# Reshaping a nanobody against small nuclear ribonucleoprotein F

The starting design is a 123-residue nanobody that lies across the strands, helices and loops of its target, small nuclear ribonucleoprotein F. All the structures here are computer predictions, and every effect on binding is judged from them, with nothing measured.

Target: QSLPLNPKPFLNGLTGKPVMVKLKWGMEYKGYLVSVDGYMNMQLANTEEYIDGALSGHLGEVLIRCNNVLYIRGVEEEEEDGEMRE

Starting nanobody: QVQLQESGGGLVQPGGSLRLSCAASGDFSEDAQVGWYRQAPGHQRELVAVKRGGVTRQYTESVKGRFTISRDNARKMVYLQMNSLKPEDTAVYYCNAVVFSPRTGEVRFEDYWGQGTQVTVSS

Residues are numbered sequentially along each chain, without an antibody numbering scheme.

The nanobody's CDR3 loop runs beside a target strand, where its Val107 and Phe109 form backbone hydrogen bonds with the target's Ile72 and Leu70. Nearby, its Phe100 covers the target's Pro7, Met40 and Cys66, and its Asp111 makes a salt bridge with Lys24. CDR1 and CDR2 gather around the target's Asn6 and Tyr39. Every replacement below is in the nanobody, and each round builds on the best design so far.

## Round 1: T56L, F100I and F109V

One would expect this variant to bind more weakly than the starting design, which stays in place. No reliable pose emerges. Thr56 lay against the target's Tyr39, while the two phenylalanines covered a greasy patch including Met40, Met42 and Cys66. Smaller side chains may underfill that patch, though the three effects cannot be separated.

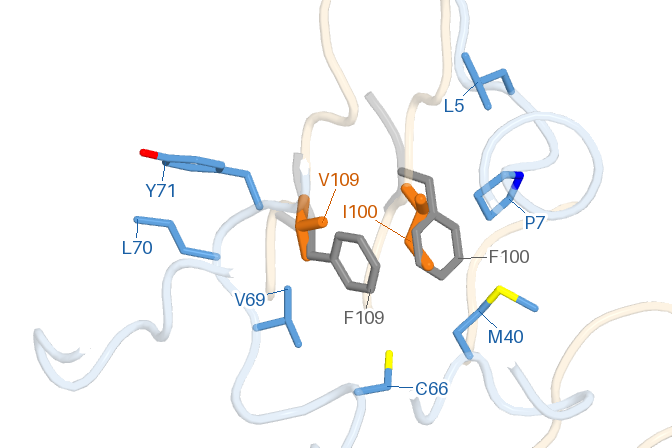
F109V and F100I are overlaid on the earlier pose near the target's Met40, Cys66 and Leu70, with old side chains gray, new ones orange and target residues blue. Only one of the repeated predictions is pictured each time, with dashes for its possible hydrogen bonds; the description keeps to bonds found in a majority of the models.

## Round 2: D31N and R52N

With D31N and R52N, predicted binding is about level with the start, and neither is kept. In CDR1, Asn31 touches the target's Asn6 as the aspartate did. In CDR2, the shorter Asn52 gives up arginine's hydrogen bond to Asn6 and its contact with Met40, settling against Tyr39. Gains and losses may cancel.

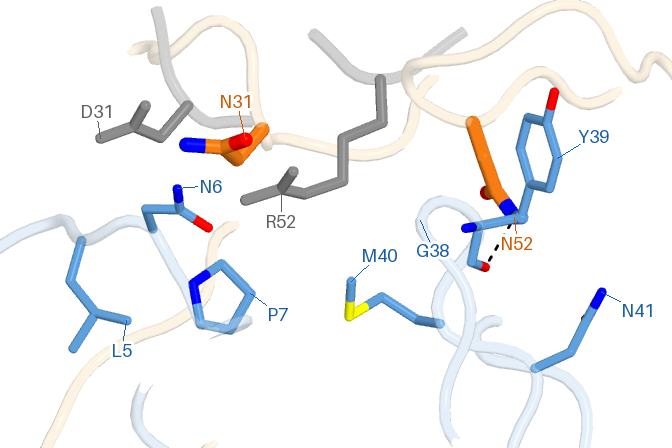
R52N and D31N appear with the target's Asn6, Tyr39 and Met40.

## Round 3: D31N and V98I

In this variant, the modelled association is stronger, making it the best design so far. Asn31 now touches the target's Leu5 as well as Asn6. In CDR3, Val98 only grazed the target's Cys66, whereas isoleucine, one carbon larger, rests against Cys66 and Asn67. Fuller packing plausibly helps, although the framework's Tyr37 loses Asn67 and neither replacement is tested alone.

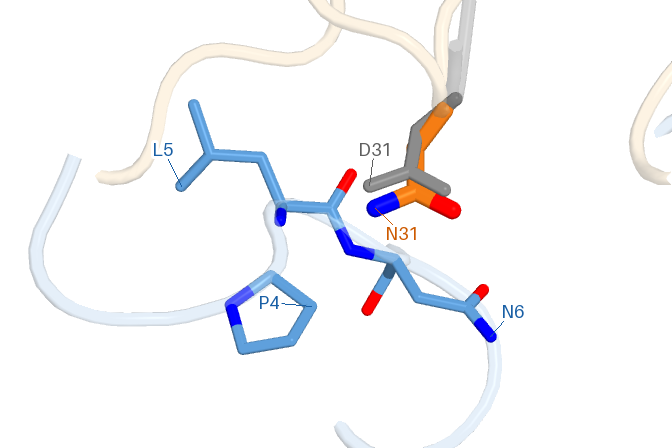
D31N is shown beside the target's Pro4, Leu5 and Asn6.

## Round 4: E106V

E106V sharply diminishes predicted binding and is set aside. Glu106 lay along the target's Tyr71 and Arg73, and with valine there is no trustworthy pose. Losing an acid near an arginine could matter, but there are no new contacts to confirm that explanation.

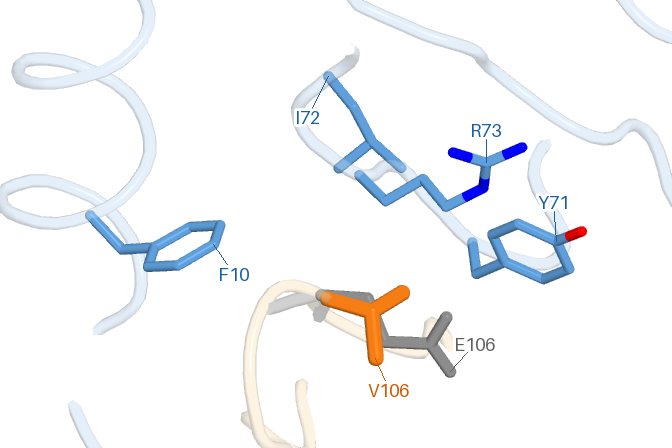
E106V is drawn with the target's Tyr71, Ile72 and Arg73.

## Round 5: R57V and Q58I

This pair should bind far more weakly than the best design so far, so it is dropped. Both original CDR2 residues hydrogen-bonded through their backbones to the target's Tyr39, and the variant cannot be placed with confidence. Side chains that branch close to the backbone may disturb this stretch's shape.

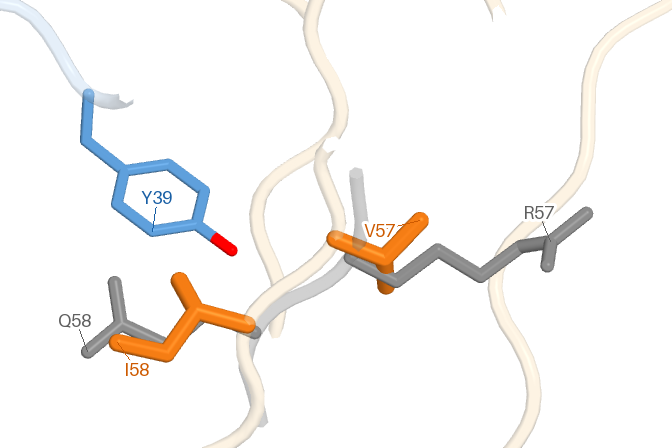
Q58I and R57V appear beside the target's Tyr39.

## Round 6: R52K, I98L and F100S

For this trio, the prediction is much looser binding, and nothing carries forward. The pose is uncertain. Arg52 hydrogen-bonded to the target's Asn6 and Gly38 backbone, a bridge that lysine's single amino group may struggle to make. Leu98 also changes the shape facing the target's Cys66, and Ser100 removes an aromatic ring. Any of these could contribute.

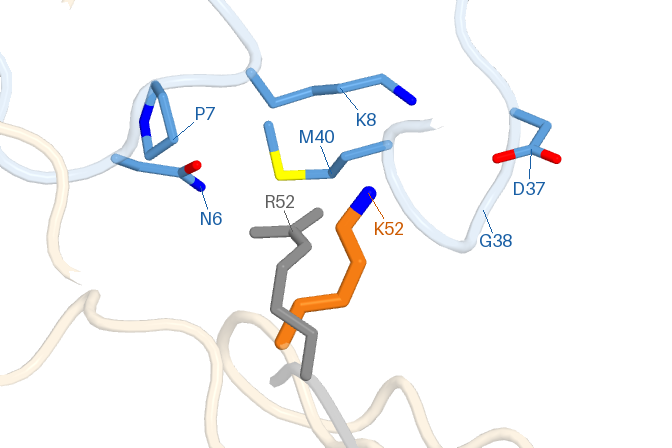
R52K is shown with the target's Asn6, Gly38 and Met40.

## Round 7: Q33F

In the Q33F variant, the computed grip is weaker, so glutamine stays. Gln33 in CDR1 touched the target's Tyr39, and phenylalanine adds Met40 and Cys66. However, the nanobody's Ile98 and Phe100 both lose Cys66, and its Gln58 loses the hydrogen bond to Tyr39. The ring seems to compete with its neighbors for space.

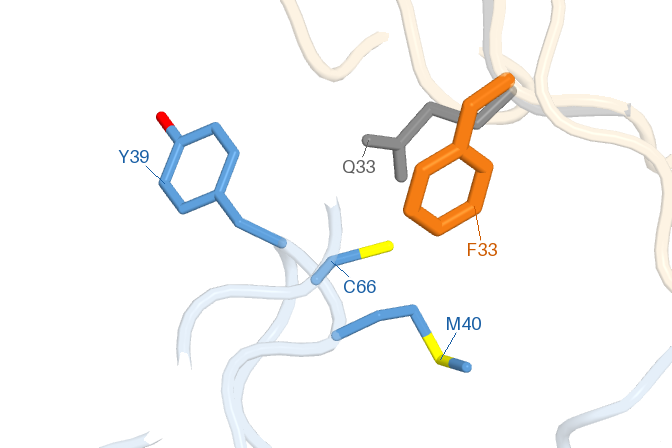
Q33F is drawn with the target's Tyr39, Met40 and Cys66.

## Round 8: R57H, G105L and E106Q

These replacements reduce predicted binding and are left behind. His57 keeps the backbone bond to the target's Tyr39, Leu105 skims the surface as glycine did, and Gln106 still lies against the target's Tyr71 and Arg73. The contacts do not explain the decline.

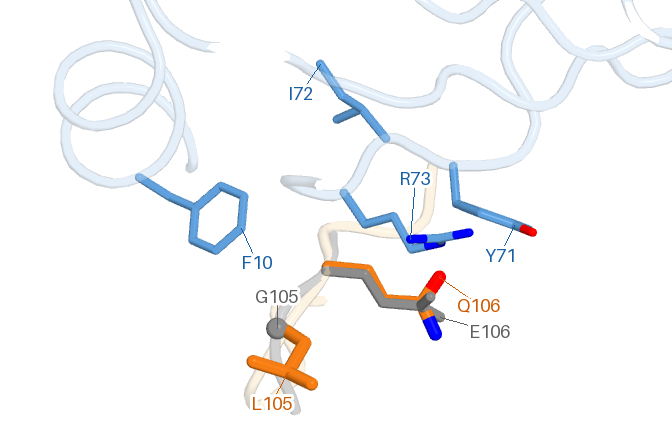
E106Q and G105L appear near the target's Phe10, Tyr71 and Arg73.

## Round 9: V107H

One would expect V107H to bind much more weakly, and it is discarded. Valine sat against the target's Phe10 while pairing backbones with Ile72. Histidine yields no dependable pose, perhaps because a polar ring suits this hydrophobic spot poorly.

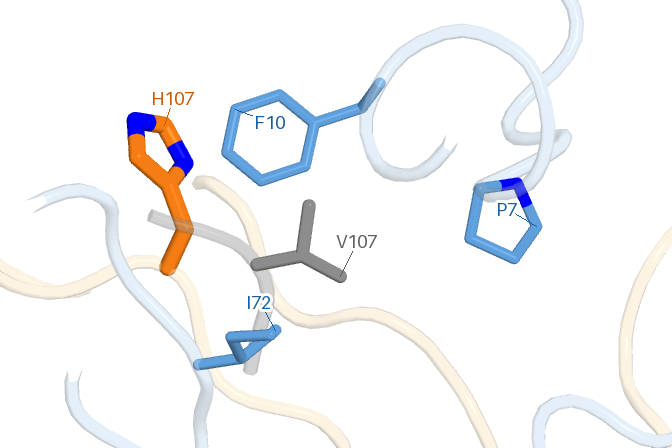
V107H is overlaid on the earlier pose beside the target's Pro7, Phe10 and Ile72.

## Round 10: T56A, E106V and V107L

Together, these are predicted to bind more tightly, and all three enter the best design so far. Leu107 keeps the backbone pairing and extends valine's Phe10 contact to the target's Pro7, Leu11 and Ile72, a natural setting for a longer hydrocarbon. Ala56 trades threonine's packing for a backbone hydrogen bond to the target's Tyr39, while the nanobody's Gln58 loses its own.

Val106 lies against the target's Tyr71 and Arg73, as glutamate did. E106V fared very poorly alone, so its effect appears to depend on the accompanying changes, and an acid is evidently not required here.

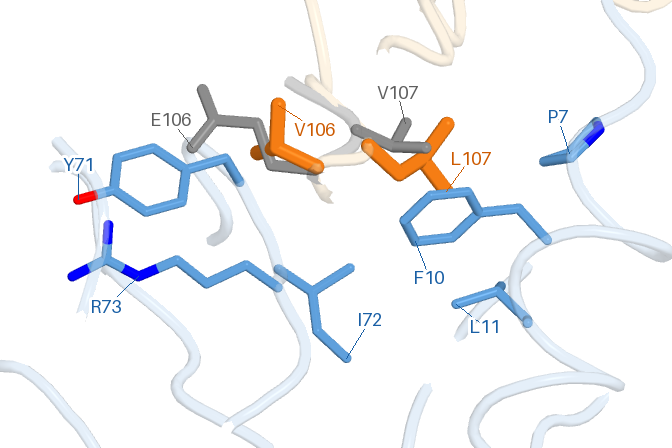
V107L and E106V are shown with the target's Phe10, Leu11, Tyr71 and Arg73.

## Round 11: Q33N

In the Q33N variant, the modelled interaction is stronger, and it becomes the best design so far. Asparagine keeps glutamine's contact with the target's Tyr39 and adds a hydrogen bond to that residue's backbone. The shorter side chain seems to put its amide at a suitable distance. Elsewhere, the nanobody's Phe109 gains Met40 and its Phe100 loses Cys66.

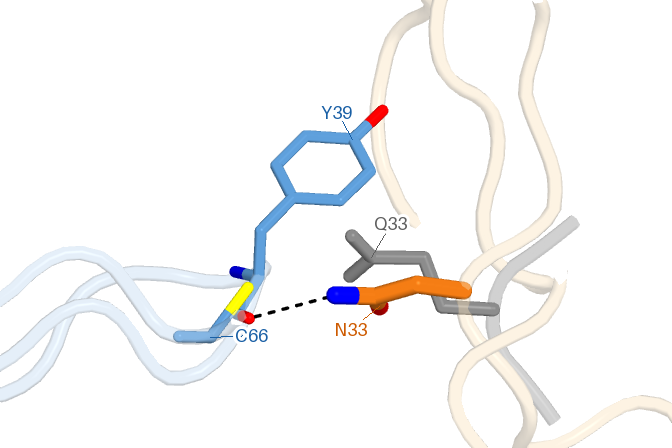
Q33N appears with the target's Tyr39 and Cys66.

## Round 12: G54D

G54D enhances predicted binding and is carried forward. Neither glycine nor aspartate at this CDR2 position touches the target consistently, though the nanobody's Asn31 gains the target's Pro7. An indirect effect on loop shape is possible, but the cause is unclear.

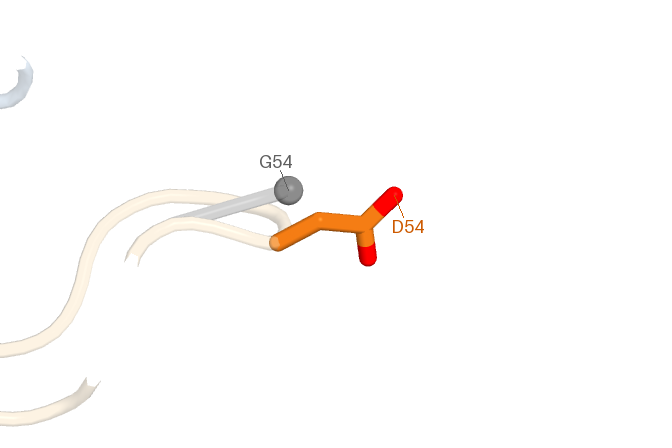
G54D is shown with no target residue close enough to draw.

## Round 13: Q58K

Q58K should bind about as tightly as the best design so far, which remains unchanged. Lysine lies against the target's Tyr39 just as glutamine did, suggesting that either long, flexible side chain can supply this contact.

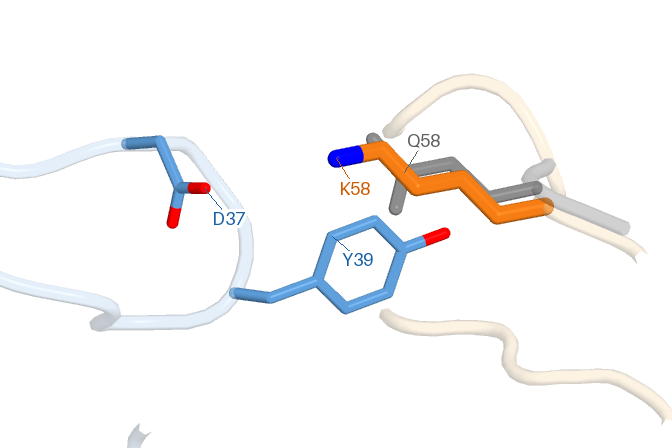
Q58K is drawn near the target's Asp37 and Tyr39.

## Round 14: N33D and R52W

With N33D and R52W, computed binding is far looser, and the pair is dropped. Aspartate lacks asparagine's hydrogen-donating amide and loses the bond to the target's Tyr39 backbone. Tryptophan merely brushes the target's Gly38, giving up arginine's bonds to that residue and Asn6. The nanobody's Val50 and Ala56 also lose their bonds to Tyr39, so this whole polar network appears to unravel.

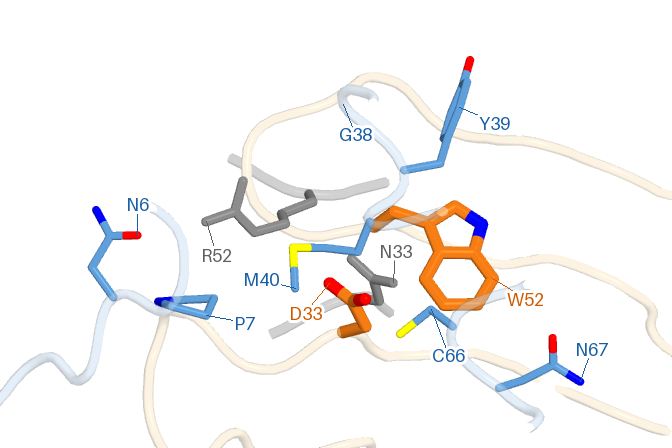
R52W and N33D appear with the target's Asn6, Gly38 and Tyr39.

## Round 15: K51H

In the K51H variant, the predicted hold is about as strong as before, and lysine stays. Both side chains at this CDR2 position only graze the target's Tyr39, which may explain the indifference. The nanobody's Arg52 loses its Pro7 contact at no evident cost.

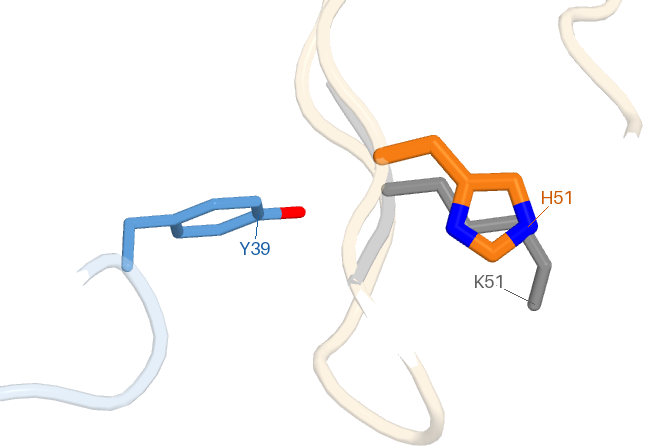
K51H is shown near the target's Tyr39.

## Round 16: N31A and N33V

This pair greatly diminishes modelled binding and is not retained. Ala31 keeps the target's Asn6 but no longer reaches Leu5 or Pro7. Val33 cannot make asparagine's side-chain hydrogen bond and has only glancing contact with the target's Tyr39 and Met40. Both losses probably matter, in unknown proportions.

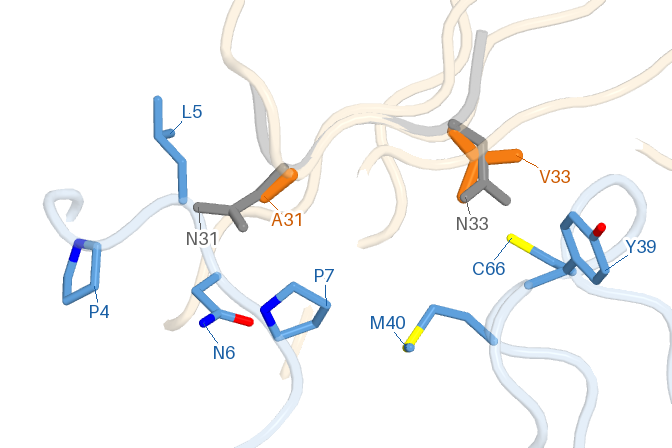
N31A and N33V are drawn with the target's Leu5, Asn6, Pro7 and Tyr39.

## Round 17: N33T

One would expect N33T to bind more weakly, so asparagine remains. Threonine still touches the target's Tyr39, but the hydrogen bond to its backbone disappears. This single replacement suggests that polarity is not enough without the right reach and geometry.

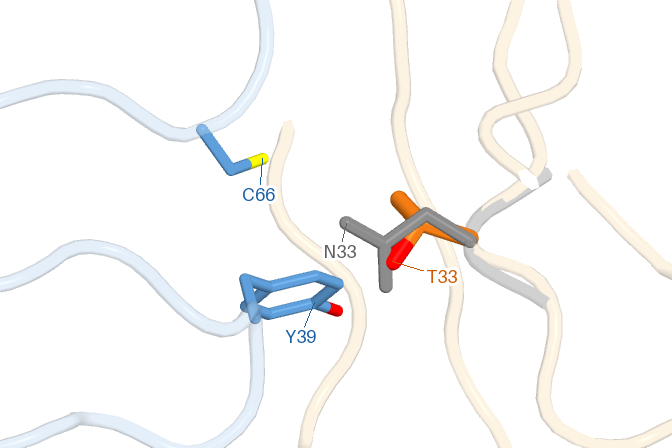
N33T appears beside the target's Tyr39 and Cys66.

## Round 18: R52N, Q58K and R108Y

For this combination, predicted binding is looser, and it is set aside. Tyr108 in CDR3 meets the target's Tyr71 more fully than arginine did. However, Asn52 loses the bonds to the target's Asn6 and Gly38, and Lys58 sits near the target's like-charged Arg65. Since R52N and Q58K each appeared earlier in variants that held level, neither can be singled out.

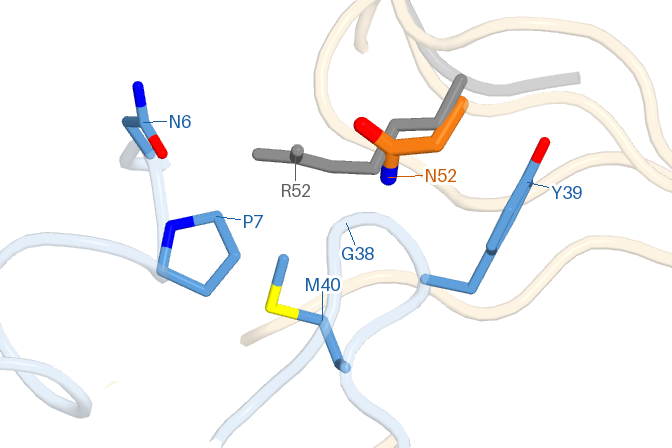
R52N is shown with the target's Asn6, Gly38 and Tyr39.

## The final design

The best design overall comes from round 12 and is predicted to bind far better than the start, with a confidently modelled interface. It carries D31N, Q33N, G54D, T56A, V98I, E106V and V107L.

Final nanobody: QVQLQESGGGLVQPGGSLRLSCAASGDFSENANVGWYRQAPGHQRELVAVKRGDVARQYTESVKGRFTISRDNARKMVYLQMNSLKPEDTAVYYCNAIVFSPRTGVLRFEDYWGQGTQVTVSS

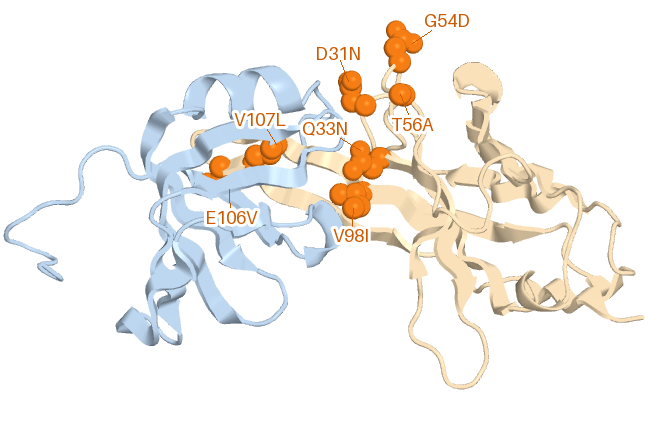
The whole final complex shows the target in pale blue, the nanobody in pale orange and the side chains that differ from the start as orange spheres.

## What this target wants from a binder

The predictions favor a CDR3 that pairs backbones with the target's Leu70 and Ile72 and covers the neighboring surface with hydrophobic side chains. The nanobody's Leu107 fits by Phe10 and Leu11, its Phe100 and Phe109 cover the Met40 region, and its Ile98 meets Cys66 and Asn67. Its Asp111 keeps the salt bridge to Lys24, though that position is never varied.

Around the target's Asn6, Gly38 and Tyr39, the models favor well-placed hydrogen bonds. The clearest case is the nanobody's Asn33, supported by its Arg52 and the backbones of Val50 and Ala56, with Asn31 resting against the target's N-terminal stretch. Nanobody positions 51 and 58 tolerate histidine and lysine, respectively.

The predictions argue against histidine at nanobody position 107, against phenylalanine or threonine at 33, and against combinations that shrink the CDR3 phenylalanines or dismantle the bonds to Tyr39. They favor valine at 106 only in the company of Ala56 and Leu107, so a replacement is best judged alongside the rest of its design.